An isoleucine sits on a strand of the Burkholderia NIPSNAP domain-containing protein, with nonpolar helix residues and several arginines nearby. This surface is the target of a nanobody, modified here step by step. All structures and outcomes are computed, and none has been checked by experiment.

Target sequence: MFIEHRTYTIRPGKTLEYLDLYGRLGWPAHSEHSVCKGHYYSDVGQLCRVVSMWEYESLEDRAKRGAALRADPRWQEVIPQIASLVTDIQSNLLLPSSFWEETRK

Starting nanobody: EVQLVESGGGLVQAGGSLRLSCAASGSISFRDEMRWYRQAPGKQRELVASIELNGYIEYVDSVKGRFTISRDNAENTLYLQMNSLKPEDTAVYYCWDRLIFSTAPGYWGQGTQVTVSS

Predicted structure:
């Protein structure tokens, strides 16, 4: 099990437009195919950032869920609009800390 | 539309090195996963190396320690450094790319020939 931590940089002045578009048209599809652990945007500090965290059991699980999302017609329809608003993407794979896993059990 | 162009192939003696490049052009958005494949005469195309958006890298066992995949985001270019080349590395090498904001399963280059003489 791991967390994919994604950070999108949004075009200046477009963060709320991105959130409205993604929330209405992208989120229904994305949340059906993957387990979101959090979705946030920055208000102070590094602005124009949207941060999300997605849980996967393995890289194979991530690949399977990614393929299902790419095949979803709702996702296919919204992608060009999202792409026009995003200027950078970062992705990190995170492992749970051992103390955190012990606490959750 | 995305076009991928491989370069850097050629003829080299066993034990030599080559550096392959794959330049992307056209409507490039953010890249998800990028791969090198190869196909020897009479054989099926096989994965050689992959690199994901997060930097995770995999190699096929036969090239581990000899080949290095890397990418240059500023230049939109994928690289394959091939050292200690063997005659069995002779093949057409293809790059493959998947874009984050594309519905296509992936895009292929046209390939570049690598020939390793004994």
């Amino acid at each position: 099990m791991f967390i994919e931590h994604r950070t999108y940089t949004i075009r200046p002045g477009k963060t709320l437009e991105y959130l409205d578009l993604y929330g209405r048209l992208g989120w229904p599809a994305h949340s059906e195919h993957s387990v979101c652990k959090g979705h946030y945007y920055s208000d102070v500090g590094q602005l124009c950032r949207v941060v999300s965290m997605w849980e996967y059991e393995s890289l194979e699980d991530r690949a399977k869920r990614g393929a299902a999302l790419r095949a979803d017609p709702r996702w296919q329809e919204v992608i060009p609009q999202i792409a026009s608003l995003v200027t950078d993407i970062q992705s990190n794979l995170l492992l749970p800390s051992s103390f955190w896993e012990e606490t959750r059990k | 539309e995305v076009q991928l162009v491989e370069s850097g192939g050629g003829l080299v003696q066993a034990g030599g090195s080559l550096r392959l490049s794959c330049a992307a052009s056209g409507s490039i958005s953010f890249r998800d996963e990028m791969r090198w494949y190869r196909q020897a005469p009479g054989k099926q195309r096989e994965l050689v190396a992959s690199i994901e958006l997060n930097g995770y890298i995999e190699y096929v066992d036969s090239v581990k320690g000899r080949f290095t995949i890397s990418r240059d985001n500023a230049e939109n270019t994928l690289y394959l450094q091939m050292n200690s080349l063997k005659p069995e590395d002779t093949a057409v090498y293809y790059c493959w790319d998947r874009l984050i904001f594309s519905t296509a399963p992936g895009y292929w280059g046209q390939g570049t020939q690598v020939t390793v003489s004994s």

Numbering is sequential along each chain and follows no antibody scheme. At the start, the binder's Phe30 (CDR1), Ile100 and Phe101 (CDR3) gather around that isoleucine, Ile89. CDR2 lies against target Leu59, Ser91 and Leu93, while binder Asp32 and Glu52 pair with target Arg62.

The first step, F101S, reduces predicted binding. The binder's phenylalanine spans target Ile79, Ile82, Ala83, Val86 and Ile89, and with serine no reliable binding pose emerges. A small polar side chain probably leaves this hydrophobic patch uncovered.

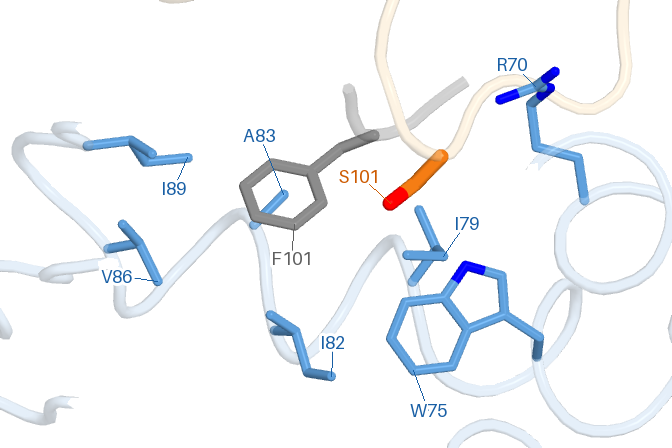
F101S laid onto the earlier pose, with the old side chain gray, the new one orange and target residues, including Ile79, Ile82 and Ile89, blue. These views use one predicted model apiece and draw its polar contacts as dashes; the text follows the consensus of the predictions, so the two can differ.

L53S, in CDR2, also comes out behind the starting design in the prediction. Leucine rests on the target strand at Ser91, whereas the serine variant cannot be placed with confidence. Although its partner is polar, leucine's bulk seems to be useful.

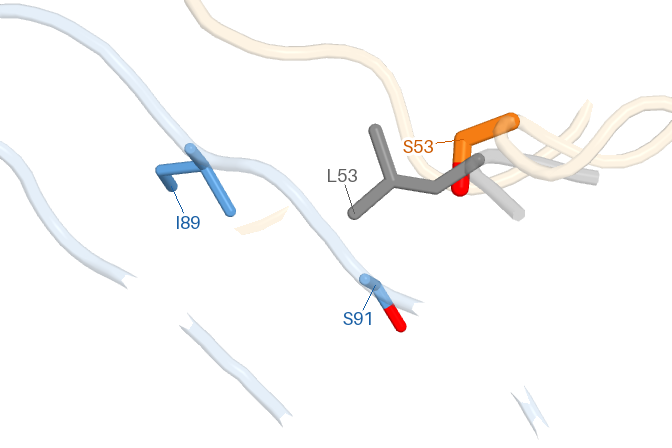
L53S beside target Ile89 and Ser91.

With E52Y, the modelled interface improves greatly. The binder gives up a salt bridge to target Arg62 and instead lays an aromatic ring against Leu59. Burying nonpolar surface may be worth more than this ion pair, particularly as binder Asp32 can still serve the arginine. The mutation is carried forward.

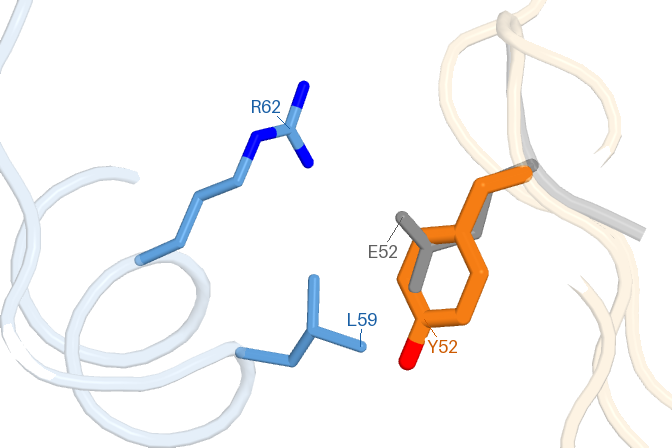
E52Y with target Leu59 and Arg62.

Together, F30I and D32E are predicted to bind far worse than the best design so far. In that design, binder Phe30 lies along target Val86, Thr87, Asp88 and Ile89, and Asp32 forms salt bridges with target Arg6 and Arg62. The variant has no dependable pose. Either the lost ring or the longer acid could be responsible.

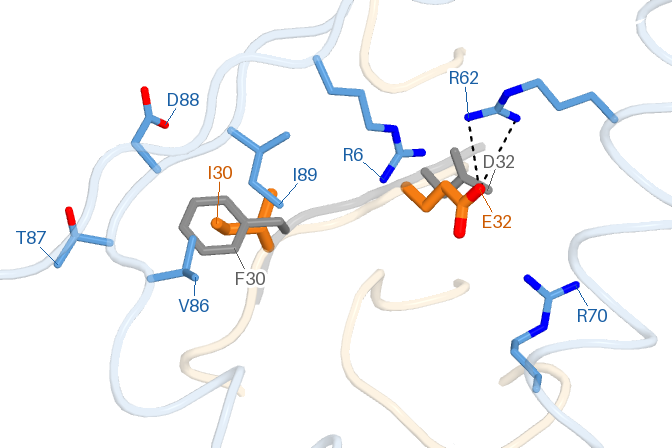
F30I and D32E with target Arg6, Arg62, Arg70 and Val86 through Ile89.

F30W is computed to be unfavorable. Tryptophan keeps contact with target Thr87, Asp88 and Ile89 but loses Val86, and a new salt bridge from binder Asp32 to target Arg70 does not make up the difference. The larger ring may fit this stretch less closely, and Phe30 stays.

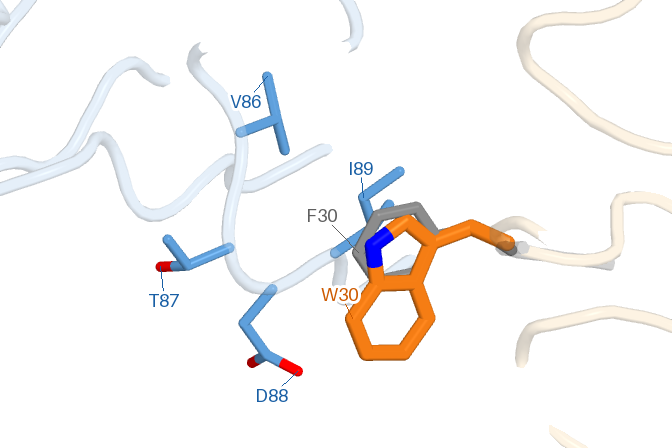
F30W along target Val86, Thr87, Asp88 and Ile89.

The modelled interface deteriorates sharply with S102Q in CDR3. Serine only grazes target Arg70, yet glutamine leaves the binder's placement uncertain. So light a contact does not explain a loss of this size.

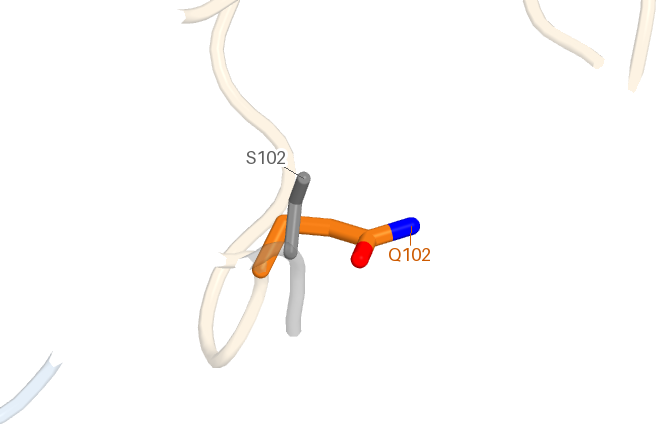
S102Q, with no target residue close enough to be drawn.

N54S improves predicted binding. Asparagine at this point touches target Leu93, while serine meets both Ser91 and Leu93, and binder Tyr56 now reaches Leu93 too. The shorter side chain plausibly lets CDR2 settle closer to the strand. Ser54 joins Tyr52 in the best design so far.

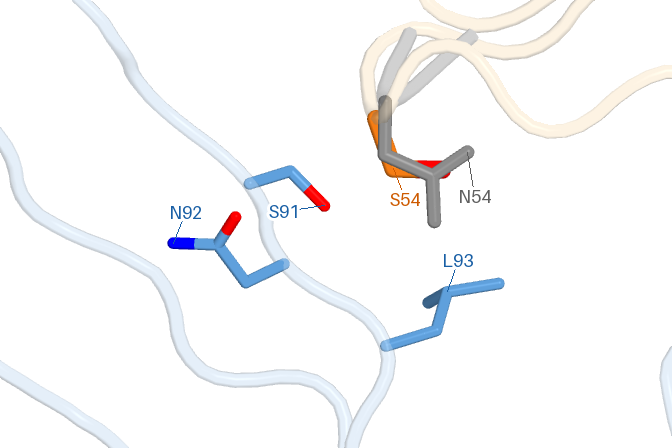
N54S beside target Ser91, Asn92 and Leu93.

D32N falls far behind in the prediction. Aspartate forms a salt bridge with target Arg62, and its neutral counterpart yields no convincing pose. Because the two side chains are nearly the same shape, the missing negative charge is the likely cause.

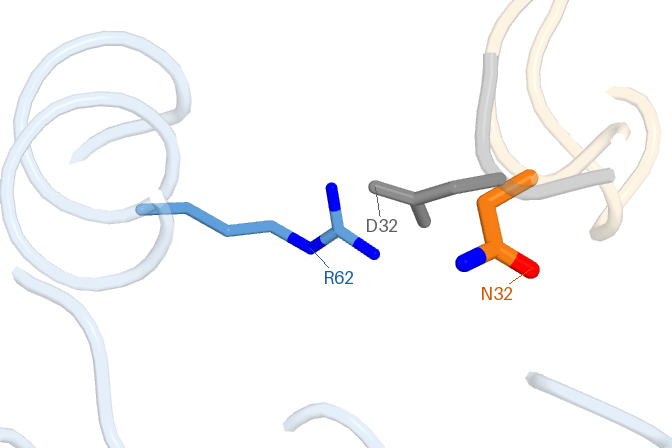
D32N laid onto the earlier pose, next to target Arg62.

Predicted binding is essentially unchanged by E58K. The binder's glutamate touches target Leu59, whereas lysine finds no lasting partner. Tolerance of a full charge reversal suggests that this position contributes little. With nothing gained, Glu58 is retained.

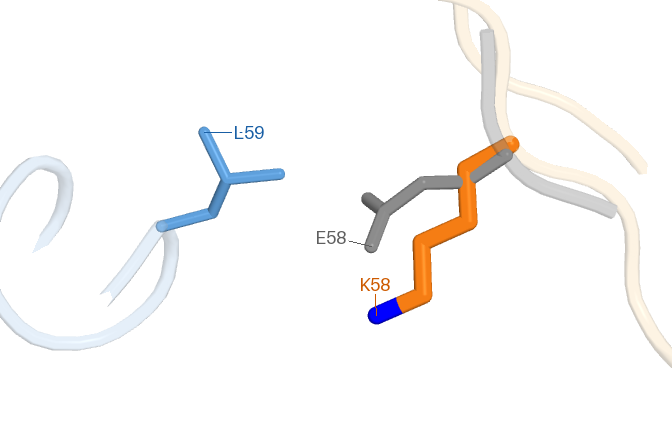
E58K near target Leu59.

The combination of S54N and F101Y is computed to be strongly unfavorable. Asn54 still meets target Ser91 and Leu93, but Tyr101 loses Val86 from the hydrophobic patch. Binder Tyr56 also parts from target Leu93, and binder Glu58 from Leu59. Undoing the earlier gain at position 54 probably costs something, and a hydroxyl among nonpolar residues may add to that cost.

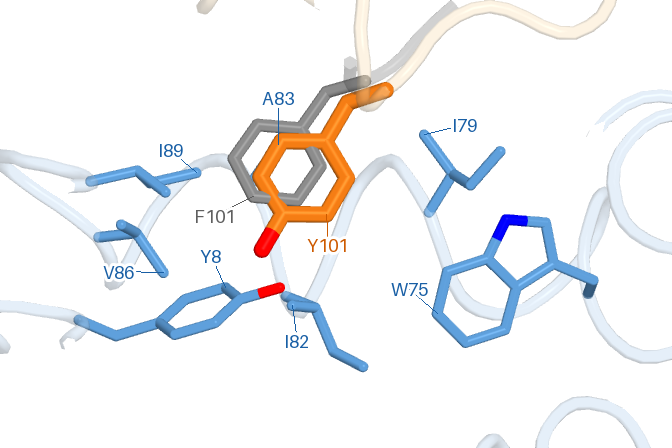
F101Y among target residues including Tyr8, Ile79, Ile82, Val86 and Ile89.

With R98L and I100V, the nanobody is predicted to bind better. Binder Arg98 holds its positive charge close to target Arg62 and Arg70; leucine keeps the contact with Arg70 without that charge. Valine, like the isoleucine it replaces, rests on target Ile89. Relief of repulsion is a reasonable explanation, although neither mutation is tested alone. Both enter the best design so far.

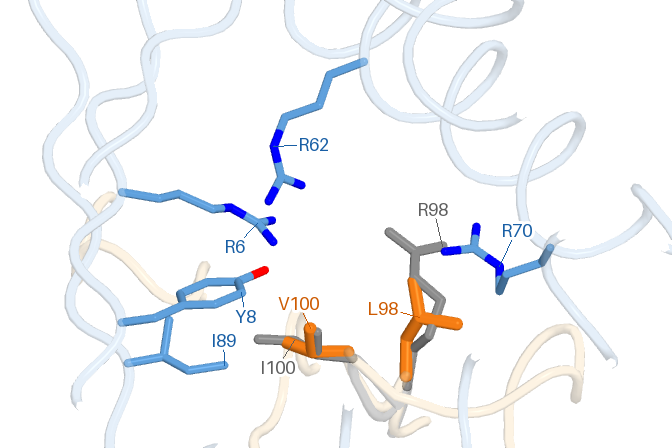
R98L and I100V with target Arg6, Tyr8, Arg62, Arg70 and Ile89.

Pairing L53F with S102L greatly reduces predicted binding. Beforehand, Leu53 lies on target Ser91 and Ser102 brushes Arg70; afterward, the complex has no well-defined arrangement. Both side chains grow, so crowding at either position is possible.

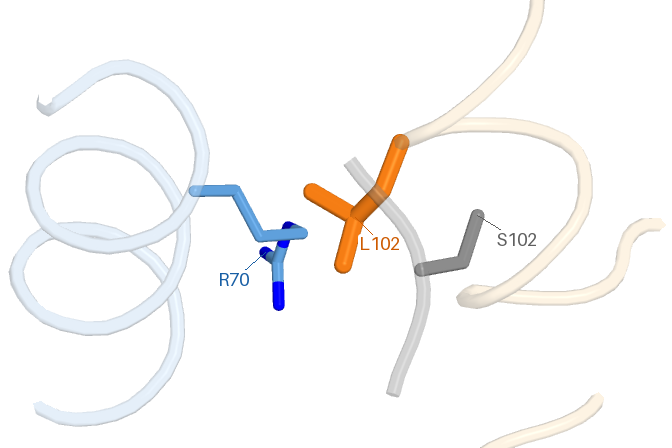
S102L laid onto the earlier pose, near target Arg70.

Y52Q with S102G comes out far behind in the prediction. The mutations remove the ring that covers target Leu59 and the small side chain near Arg70, and no trustworthy pose results. Lost nonpolar packing, a more flexible CDR3, or both could account for this.

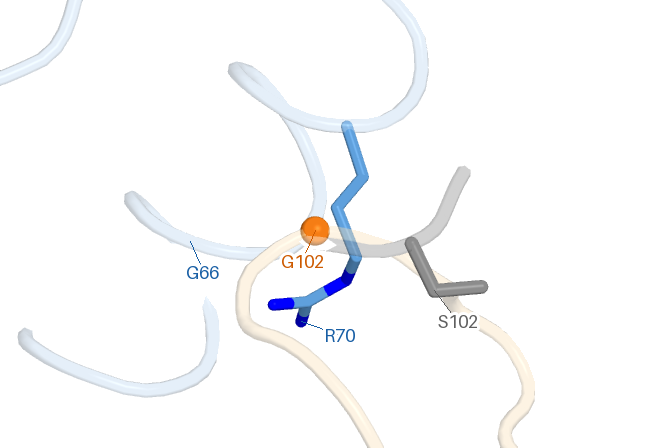
S102G laid onto the earlier pose, with target Gly66 and Arg70.

Y52F leaves predicted binding about where it was. Phenylalanine sits against target Leu59 as tyrosine does, which suggests that the ring does the work and the hydroxyl is dispensable. The best design so far keeps Tyr52.

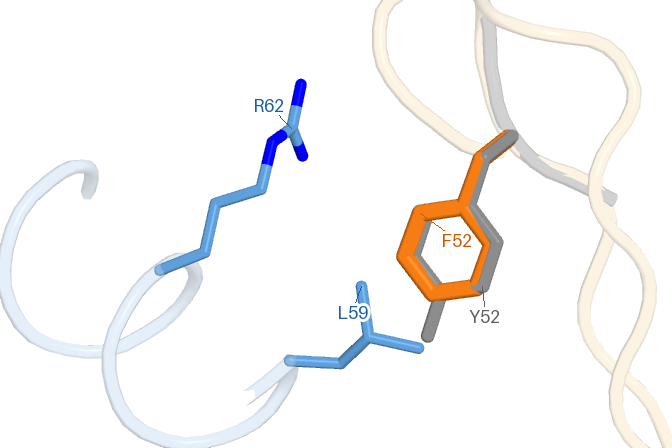
Y52F with target Leu59 and Arg62.

Under L53Q and L98I, the modelled interface deteriorates severely. The binder's leucines contact target Ser91 and Arg70, respectively, and their replacements leave its position unresolved. Glutamine adds polarity and isoleucine moves a branch next to the backbone, but the two effects cannot be separated here.

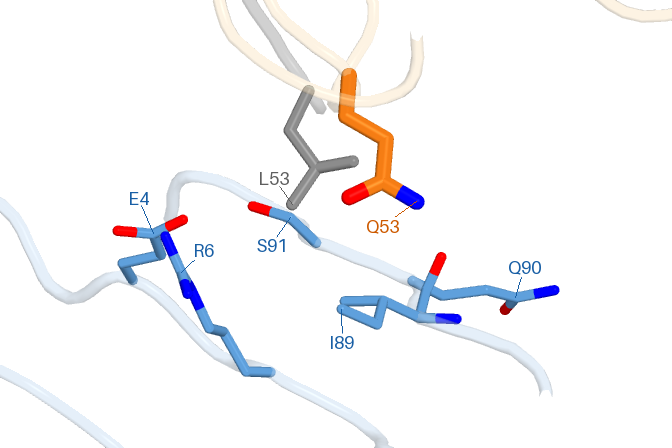
L53Q laid onto the earlier pose, with target Glu4, Arg6, Ile89, Gln90 and Ser91.

The variant carrying L53T and Y56M is predicted to bind worse. Thr53 still touches target Ser91, and Met56 keeps the tyrosine's partners, Leu59 and Leu93. Elsewhere, binder Ser54 loses target Leu93, while binder Asp32 gains a salt bridge to Arg70. CDR2 may fit less snugly through either mutation, and neither is kept.

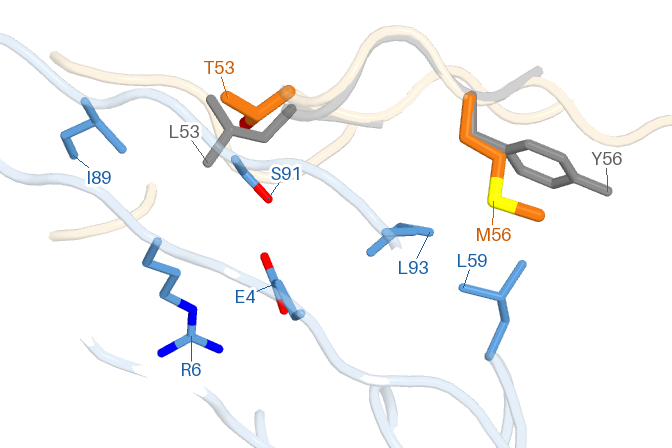
L53T and Y56M among target residues including Leu59, Ser91 and Leu93.

The best design overall carries E52Y, N54S, R98L and I100V. It is predicted to bind far better than the starting nanobody, and its interface is modelled with confidence.

Final nanobody: EVQLVESGGGLVQAGGSLRLSCAASGSISFRDEMRWYRQAPGKQRELVASIYLSGYIEYVDSVKGRFTISRDNAENTLYLQMNSLKPEDTAVYYCWDLLVFSTAPGYWGQGTQVTVSS

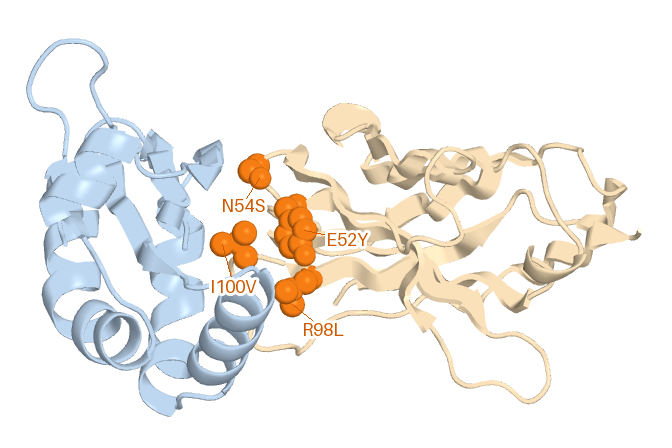
The final complex, with the target pale blue, the binder pale orange and the side chains that differ from the start as orange spheres.

Against this target, the predictions favor nonpolar side chains around Ile89. The binder supplies Phe30 along target Val86 through Ile89, Val100 on Ile89 itself, and Phe101 in the patch formed by Tyr8, Ile79, Ile82, Ala83, Val86 and Ile89. In CDR2 they favor an aromatic ring at position 52, either tyrosine or phenylalanine, against target Leu59, with Leu53 and a small Ser54 on the strand bearing Ser91 and Leu93. Binder Tyr56 spans target Leu59 and Leu93, though its own contribution is not isolated, and position 58 accepts either charge.

Facing the target's arginines, the predictions favor aspartate at binder position 32 and, on the evidence of a paired mutation, leucine over arginine at 98. The changes they disfavor are neutralizing Asp32, enlarging Phe30 to tryptophan, shrinking Leu53 or Phe101 to serine, and lengthening Ser102 to glutamine. Every variant that replaces Leu53 or Ser102, alone or with another mutation, is predicted to bind worse, so both are best left in place despite their modest contacts.